Researcher: How does a binder cover exposed hydrophobic side chains on a β-sheet while accommodating the positive charges beside them? That is the problem at this site on a PTS EIIB type-1 domain-containing protein from Mycoplasmopsis.

The target sequence is: MTTGDKWKIATLTIFTLGFCWVYWSVKNKKVKKLKKGEINKLDSSMDTLELINLLGGKSNISSVSNTISRIKVIINDKSIVQKDKLEQLKYVSGIMISSNNVSLVVGDYAKKLSEELNNEIAK

The starting design, an 84-residue helical minibinder, is: SPDEELARRHKRKIRKLVELYKKLIENEKDQKKKLELADKALEGIDGLQESFHSRLSPGYSEELVNSFLNFIFEKQVFVARLAN

The predicted pose of the binder on its target:
């Protein structure tokens, strides 16, 4: 299987979603509420100030976004990110650091943690 | 049930995606490219997770969805560790 075939599989999956998005739009509002298991409050171990510090401080963070179970943090300087300490956080199950982003696998808390990080950064 | 079959098909797609990227990452010598491959794998998993959730029936089982989310979580952790 070639590299082109791999991208075709991923692209085809996304394209197929586009054909049905209108029909599922109404159903998805209900389903998204229920299946997200929306978390209204962080776990007590989730210290946003500590997390910001381990990411190199507010000045190192350009943006924070999330998927259903991951947080993506765009950073300026990866050399001041404390990777080993981030990996030791109980609520972080996986970490990847590229040249300009840090991706944290945090599970069900992803959306709420992203919101709280953005709130703290905006202060 | 239709939702159980949907979950089974999406799990299969995710396993194939992860196995493909596992081979790519393991054969890549450049650490920067390994990280790029892992990030693309995680994006692919995100897309399949969204696909699954968007196609659930209105009366879906919360137990089924939680089982699928646990499966997703395990695969995301696996991919993240491959790039380390």
């Amino acid at each position: 299987m070639t590299t082109g075939d791999k991208w075709k599989i991923a692209t085809l999956t996304i394209f197929t979603l586009g054909f049905c998005w209108v029909y599922w739009s109404v159903k998805n509002k209900k389903v998204k509420k229920l299946k997200k298991g929306e978390i209204n409050k962080l776990d007590s171990s989730m210290d946003t100030l500590e997390l910001i510090n381990l990411l190199g401080g507010k000045s190192n963070i350009s943006s924070v976004s999330n998927t259903i179970s991951r947080i993506k943090v765009i950073i300026n300087d990866k050399s001041i990110v404390q990777k080993d300490k981030l990996e030791q956080l109980k609520y972080v199950s996986g970490i990847m650091i590229s040249s300009n982003n840090v991706s944290l696998v945090v599970g069900d808390y992803a959306k709420k943690l992203s919101e709280e990080l953005n709130n703290e950064i905006a202060k | 049930s239709p939702d159980e079959e949907l979950a089974r098909r999406h799990k299969r797609k995710i396993r194939k995606l992860v196995e493909l990227y596992k081979k790519l990452i393991e054969n890549e010598k450049d650490q920067k490219k390994k990280l790029e491959l892992a990030d693309k794998a995680l994006e692919g998993i995100d897309g399949l997770q969204e696909s699954f959730h968007s196609r659930l029936s209105p009366g879906y089982s919360e137990e089924l969805v939680n089982s699928f989310l646990n499966f997703i979580f395990e695969k995301q952790v696996f991919v993240a560790r491959l790039a380390n």

Modeller: Nonpolar side chains favor burial, whereas lysine and arginine need water or a polar partner. All structures here are computed, as is every verdict on whether a mutation strengthens, weakens or maintains binding; none is measured.

Researcher: The starting design is our running best. What happens with Y21→I/E43→D, in the binder's first and second helices?

Modeller: The mutant comes out about level in the prediction. Isoleucine removes an aromatic ring and its hydroxyl, and aspartate shortens an acid. Neither design has a reliable placement on the target, so there are no contacts to compare.

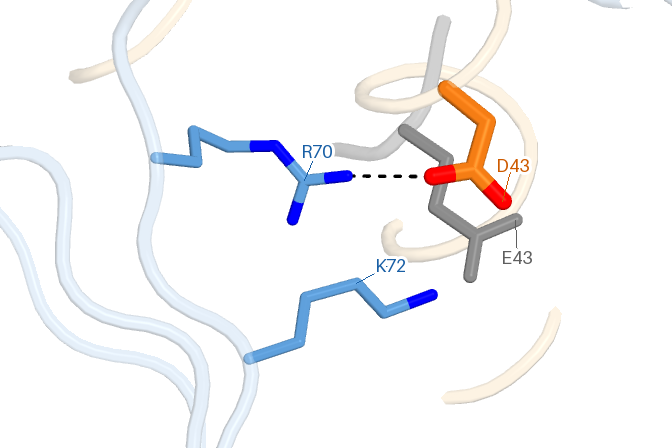
E43→D with target R70 and K72; in close-ups the old side chain is gray, the new one orange and the target's residues blue. Dashes in these pictures mark polar contacts in a single prediction; the text follows the consensus of the predictions, so the two can differ.

Researcher: And E62→D, in the third helix?

Modeller: There is no appreciable predicted effect. The negative charge stays, one methylene closer to the backbone, and the binder's position remains uncertain.

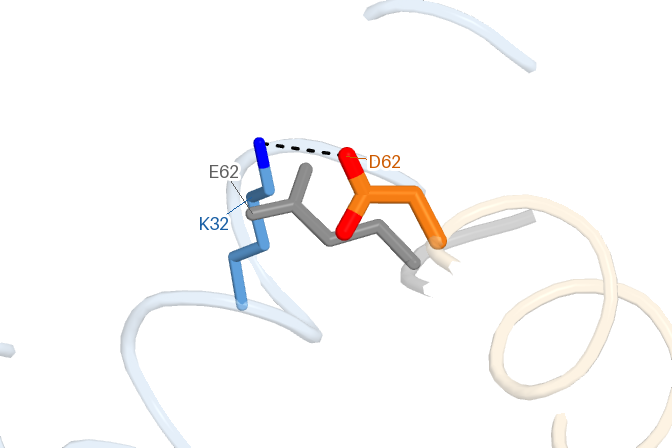
E62→D with target K32, the old binder laid onto the new pose.

Researcher: What about S54→D, in the second helix?

Modeller: It roughly ties with the running best by the score. A carboxylate in place of a hydroxyl could pair with a basic side chain, but no dependable pose emerges to show such a pairing.

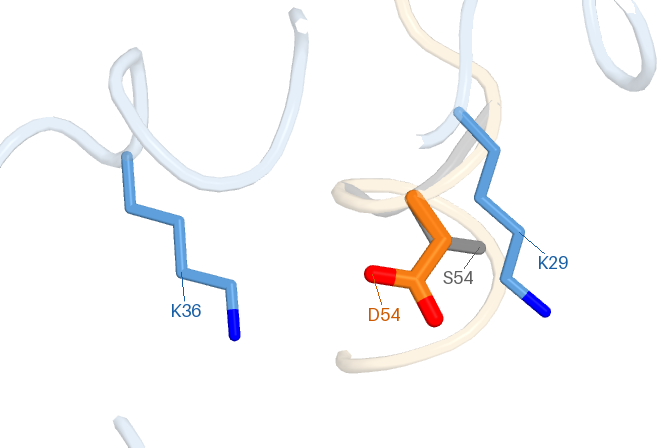
S54→D with target K29 and K36, the old binder overlaid on the new pose.

Researcher: Suppose the first helix takes Y21→S.

Modeller: The prediction is essentially unchanged. Serine keeps a hydroxyl but gives up the ring. With the docking unresolved, neither replacement at this position reveals a preference for size.

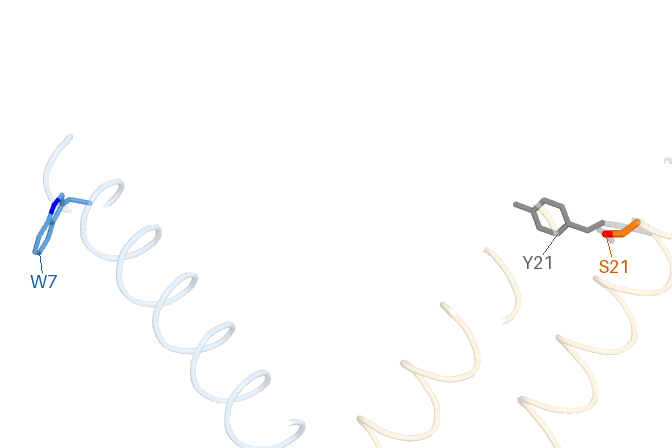
Y21→S with target W7.

Researcher: How does R55→K/L56→F fare, where the second helix runs into a loop?

Modeller: It performs much like the running best in silico. The pair preserves a positive charge and makes a hydrophobic side chain aromatic. The original residues cannot be placed with confidence, and neither replacement holds a consistent contact with the target.

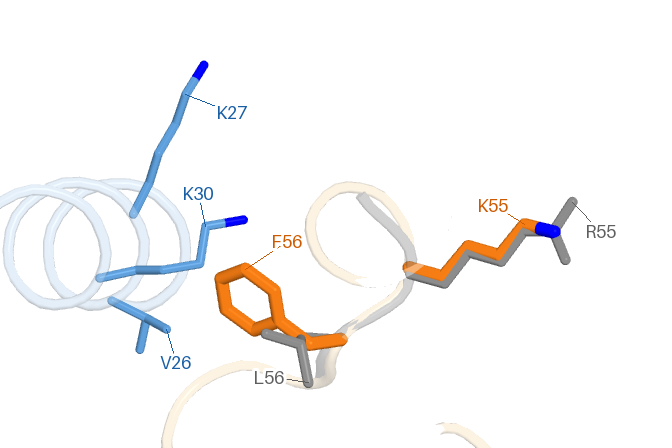
R55→K/L56→F with target V26, K27 and K30, the old binder laid onto the new pose.

Researcher: What if L35→R/E62→D changes the second and third helices together?

Modeller: That is a predicted loss. E62→D alone is neutral, so suspicion falls on replacing the hydrophobic leucine with a long, charged arginine, or on the combination. There is no trustworthy pose to supply a mechanism.

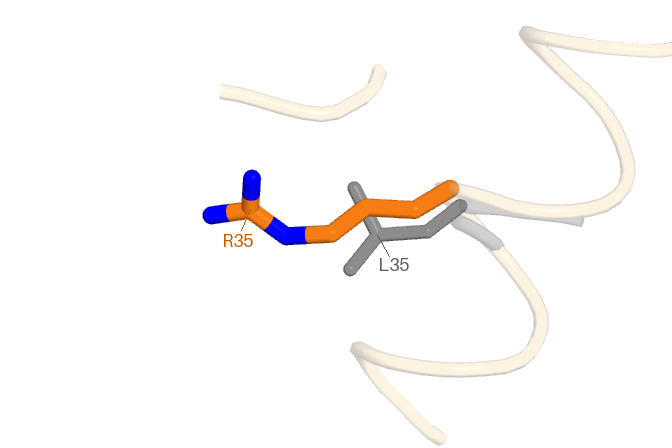
L35→R, the old binder overlaid on the new pose, with no target residue close enough to draw.

Researcher: And L35→A/D39→E, both in the second helix?

Modeller: This mutant is on a par with the running best by the score. Alanine is small, nonpolar and comfortable in a helix, while glutamate lengthens an acid. Position 35 may tolerate shrinking better than gaining a charge, though the accompanying mutations differ and the docking is still unclear.

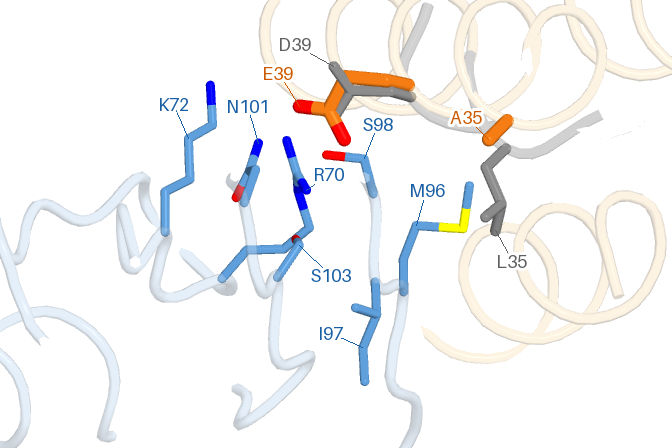
L35→A/D39→E with target residues including R70, K72, M96 and S98.

Researcher: S51→Y/H53→Y puts two tyrosines in the second helix. What follows?

Modeller: The mutant underperforms in silico. Large aromatic rings offer surface to bury, but they also need room. Without a settled placement before or after, I cannot attribute the loss to either one.

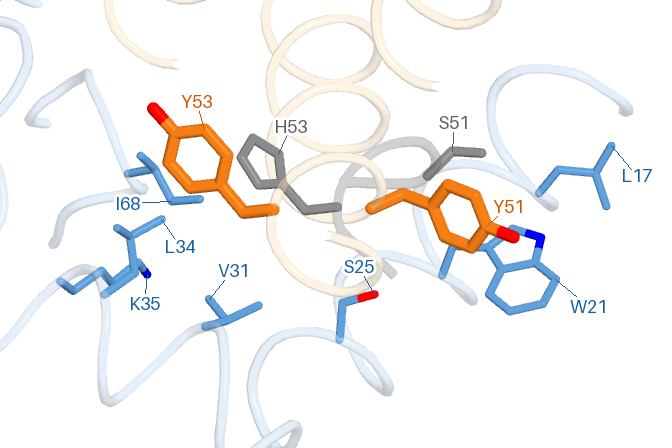
S51→Y/H53→Y with target residues including W21, L34, K35 and I68.

Researcher: What about adding acids to the first and second helices with L20→D/H53→E?

Modeller: The predicted effect is negative. Aspartate in place of leucine might destabilize the helix, or losing the histidine ring might matter. These are inferences from chemistry, since neither design docks convincingly.

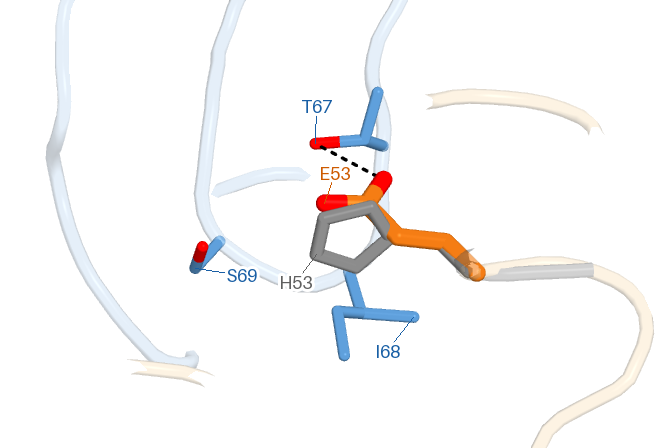
H53→E with target T67, I68 and S69, the old binder laid onto the new pose.

Researcher: And R81→K, near the end of the third helix?

Modeller: Neither a gain nor a loss is predicted. An amine replaces the guanidinium group and keeps the positive charge, and the interface stays undefined.

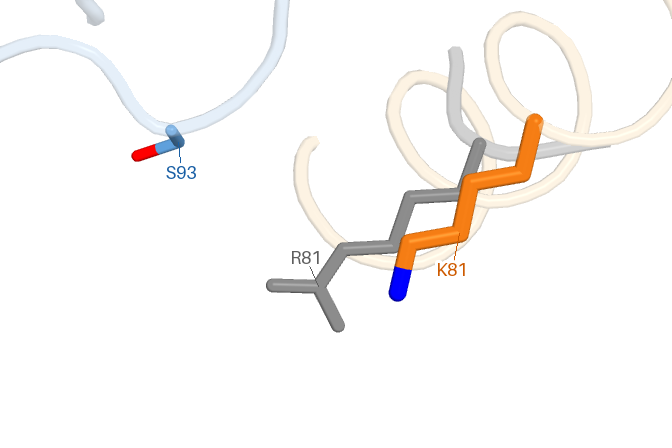
R81→K with target S93.

Researcher: What does L20→S/S54→Q do, in the first and second helices?

Modeller: It leaves the computed ranking about where it is. One side chain becomes small and polar, and the other becomes a longer amide. The binder still finds no clear seat on the target.

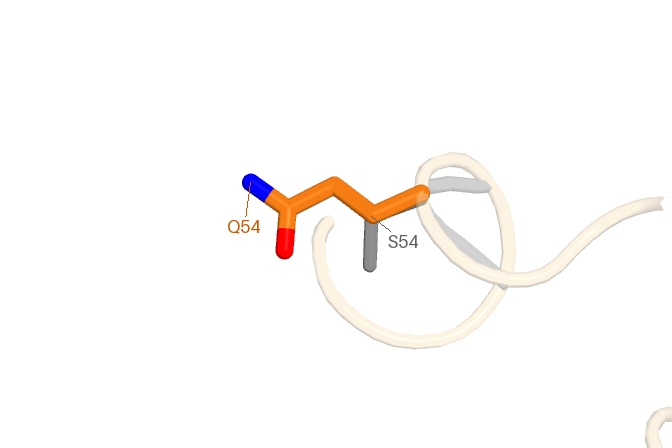
S54→Q, the old binder overlaid on the new pose, with no target residue near enough to draw.

Researcher: How about V65→L, in the third helix?

Modeller: The two designs come out about even in the prediction. Leucine is larger and generally suits helices better than β-branched valine, but that does not resolve the pose.

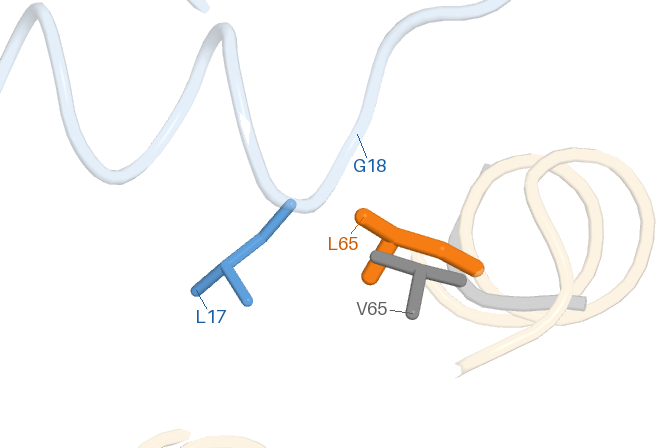
V65→L with target L17 and G18, the old binder laid onto the new pose.

Researcher: K40→A/R55→Y removes two positive charges from the second helix. How does it compare?

Modeller: It is inferior by the score. Less positive charge might seem suitable for a basic site, but these mutations also alter size and shape. No reliable contacts are available to explain the loss.

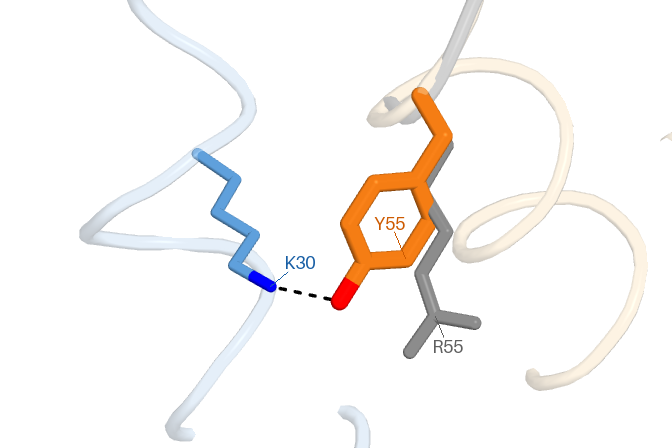
R55→Y with target K30, the old binder overlaid on the new pose.

Researcher: And K40→R/A80→K, in the second and third helices?

Modeller: This pair comes out behind in the prediction. It exchanges one basic residue for another and adds a positive charge. Repulsion from the target is conceivable, but both poses are too uncertain to confirm that or to separate the mutations.

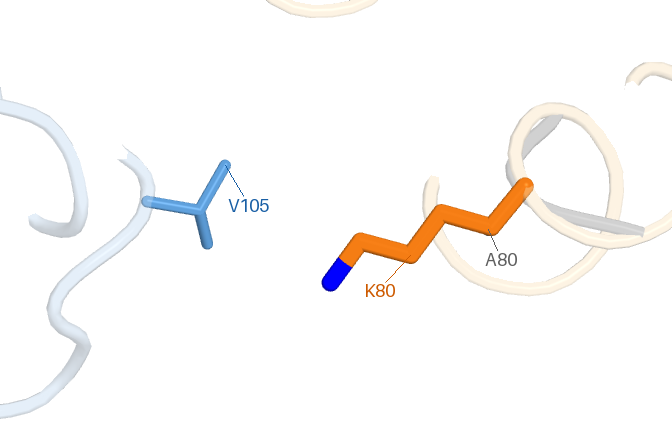
A80→K with target V105, the old binder laid onto the new pose.

Researcher: What happens with L20→T alone, in the first helix?

Modeller: The predicted effect is about neutral, so the starting design remains the running best. The leucine has no dependable placement, and the smaller, more polar threonine makes no lasting contact with the target.

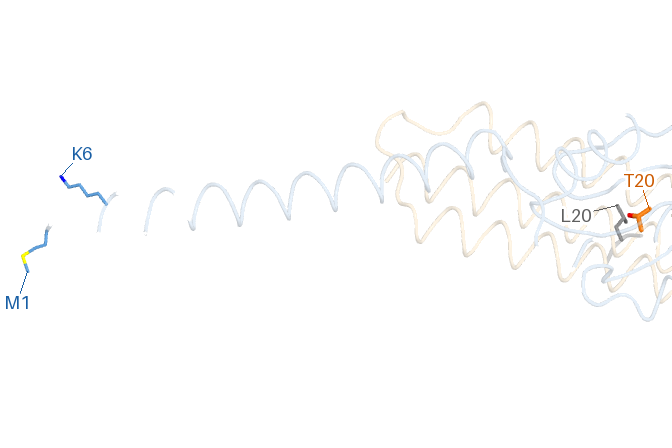
L20→T with target M1 and K6.

Researcher: What about Q76→L, in the third helix?

Modeller: It comes out ahead in the prediction and becomes the running best. With glutamine there is no credible pose, whereas leucine rests against target R70 and V105, both on strands. Valine and the hydrocarbon stretch of arginine offer a nonpolar surface, which probably suits leucine better than an amide that needs hydrogen bonds. Because this is a single mutation, the gain can be assigned to it.

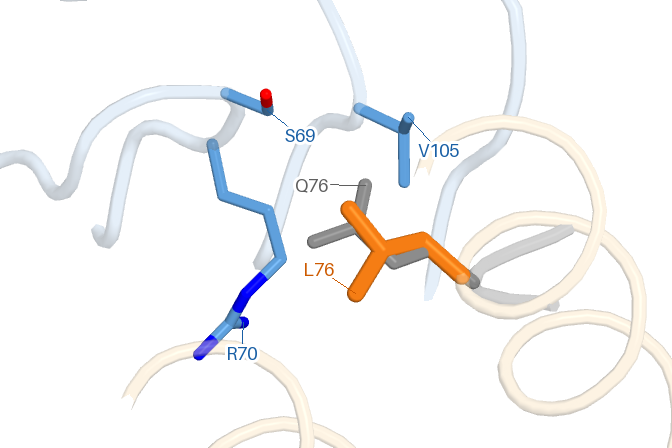
Q76→L with target S69, R70 and V105, the old binder overlaid on the new pose.

Researcher: With L76 carried forward, what does A38→L/E43→M do in the second helix?

Modeller: It brings a large predicted loss and is not kept. In the running best, binder A38 sits against target M96, and binder E43 forms a salt bridge with target K72. The mutant no longer has a well-defined pose. Leucine may crowd a place where a methyl group fits, and methionine cannot supply the acid's charge, so either or both could be responsible. The earlier E43→D keeps that charge, but comes in a design with no settled interface, so it cannot decide the matter.

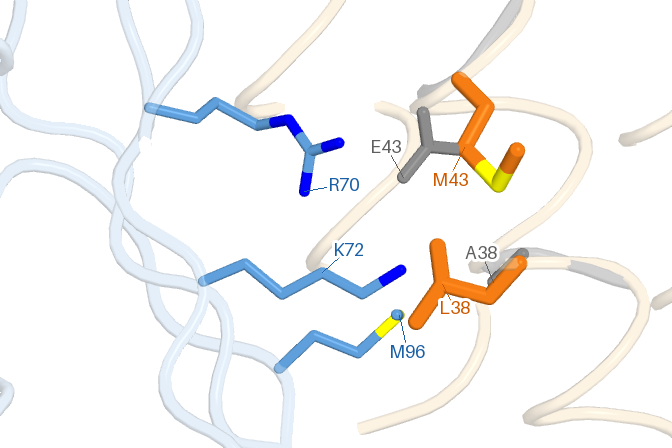
A38→L/E43→M with target R70, K72 and M96, the mutant laid onto the earlier design's pose.

Researcher: And K32→E/F73→K, in the binder's second and third helices?

Modeller: The mutant outperforms the running best in silico by a wide margin and takes its place. Binder K32 has no persistent contact, and E32 only grazes target K78 and S99. Binder K73 lies against target V105 and G107, just as F73 does, presumably using its methylene chain in place of the ring.

The pose also shifts, and contacts appear elsewhere. Binder H53 hydrogen-bonds to the backbone of target K36, while binder L56 leans on that lysine and hydrogen-bonds to it through its own backbone. The charge reversal may suit the basic surroundings, and losing the rigid ring may let the binder settle differently. Neither mutation is made alone, and their local contacts do little to explain a gain this large.

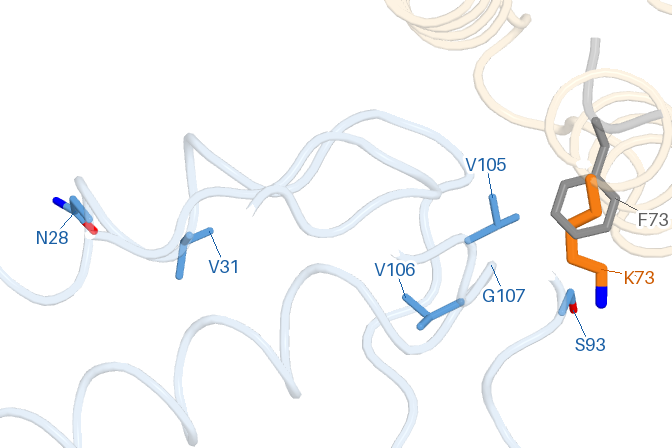
F73→K with target residues including S93, V105 and G107.

Researcher: Which design is best overall?

Modeller: The one carrying K32→E/F73→K/Q76→L. It is far superior to the starting design by the score, and its interface is predicted with confidence.

Its sequence is: SPDEELARRHKRKIRKLVELYKKLIENEKDQEKKLELADKALEGIDGLQESFHSRLSPGYSEELVNSFLNFIKEKLVFVARLAN

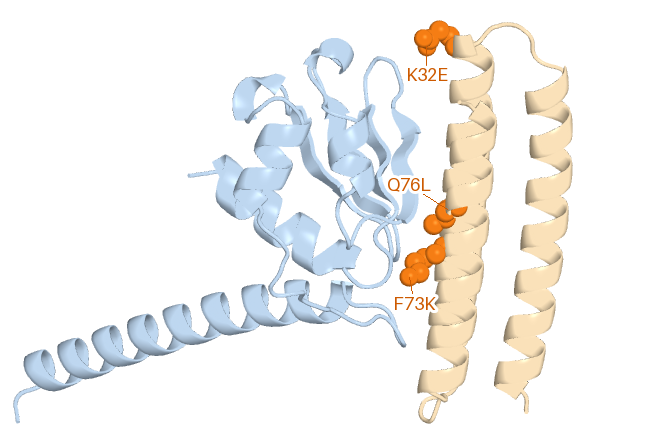
The whole final complex, with the target pale blue, the binder pale orange and the side chains that differ from the start as orange spheres.

Researcher: What does this target want from a binder, then?

Modeller: The predictions favor nonpolar cover for the strands, with acids alongside to meet the basic residues. On the binder's second helix, L35, A38 and L42 gather around target M96. Binder D39 and E43 form salt bridges with target K72, and binder D46 pairs with target R70 while hydrogen-bonding to target T67.

On the third helix, the clearest preference is for leucine over glutamine at position 76, against target R70 and V105. Position 73 needs no aromatic ring, since lysine serves there, at least together with binder E32. Binder V77 meets target S93, and binder L69 covers target G107 and D108.

The target's loops take a mixture of hydrogen bonds and packing. Binder Q49 hydrogen-bonds to target S69, and binder Q49, E50 and H53 lie against target I68. Binder H53, L56, Y60 and V65 engage the target's K36–G37 segment. Most of these roles rest on the modelled structure and are not isolated by single mutations.

Above all, the predictions argue against enlarging A38 while removing the acid at binder position 43. Pairs that put arginine at 35 or replace H53 also fall behind, as do K40→A/R55→Y and K40→R/A80→K, although reliable contacts are lacking for those mutants. The favored binder keeps a small side chain at 38, hydrophobic ones at 35, 42 and 76, histidine at 53, and acids at 39, 43 and 46.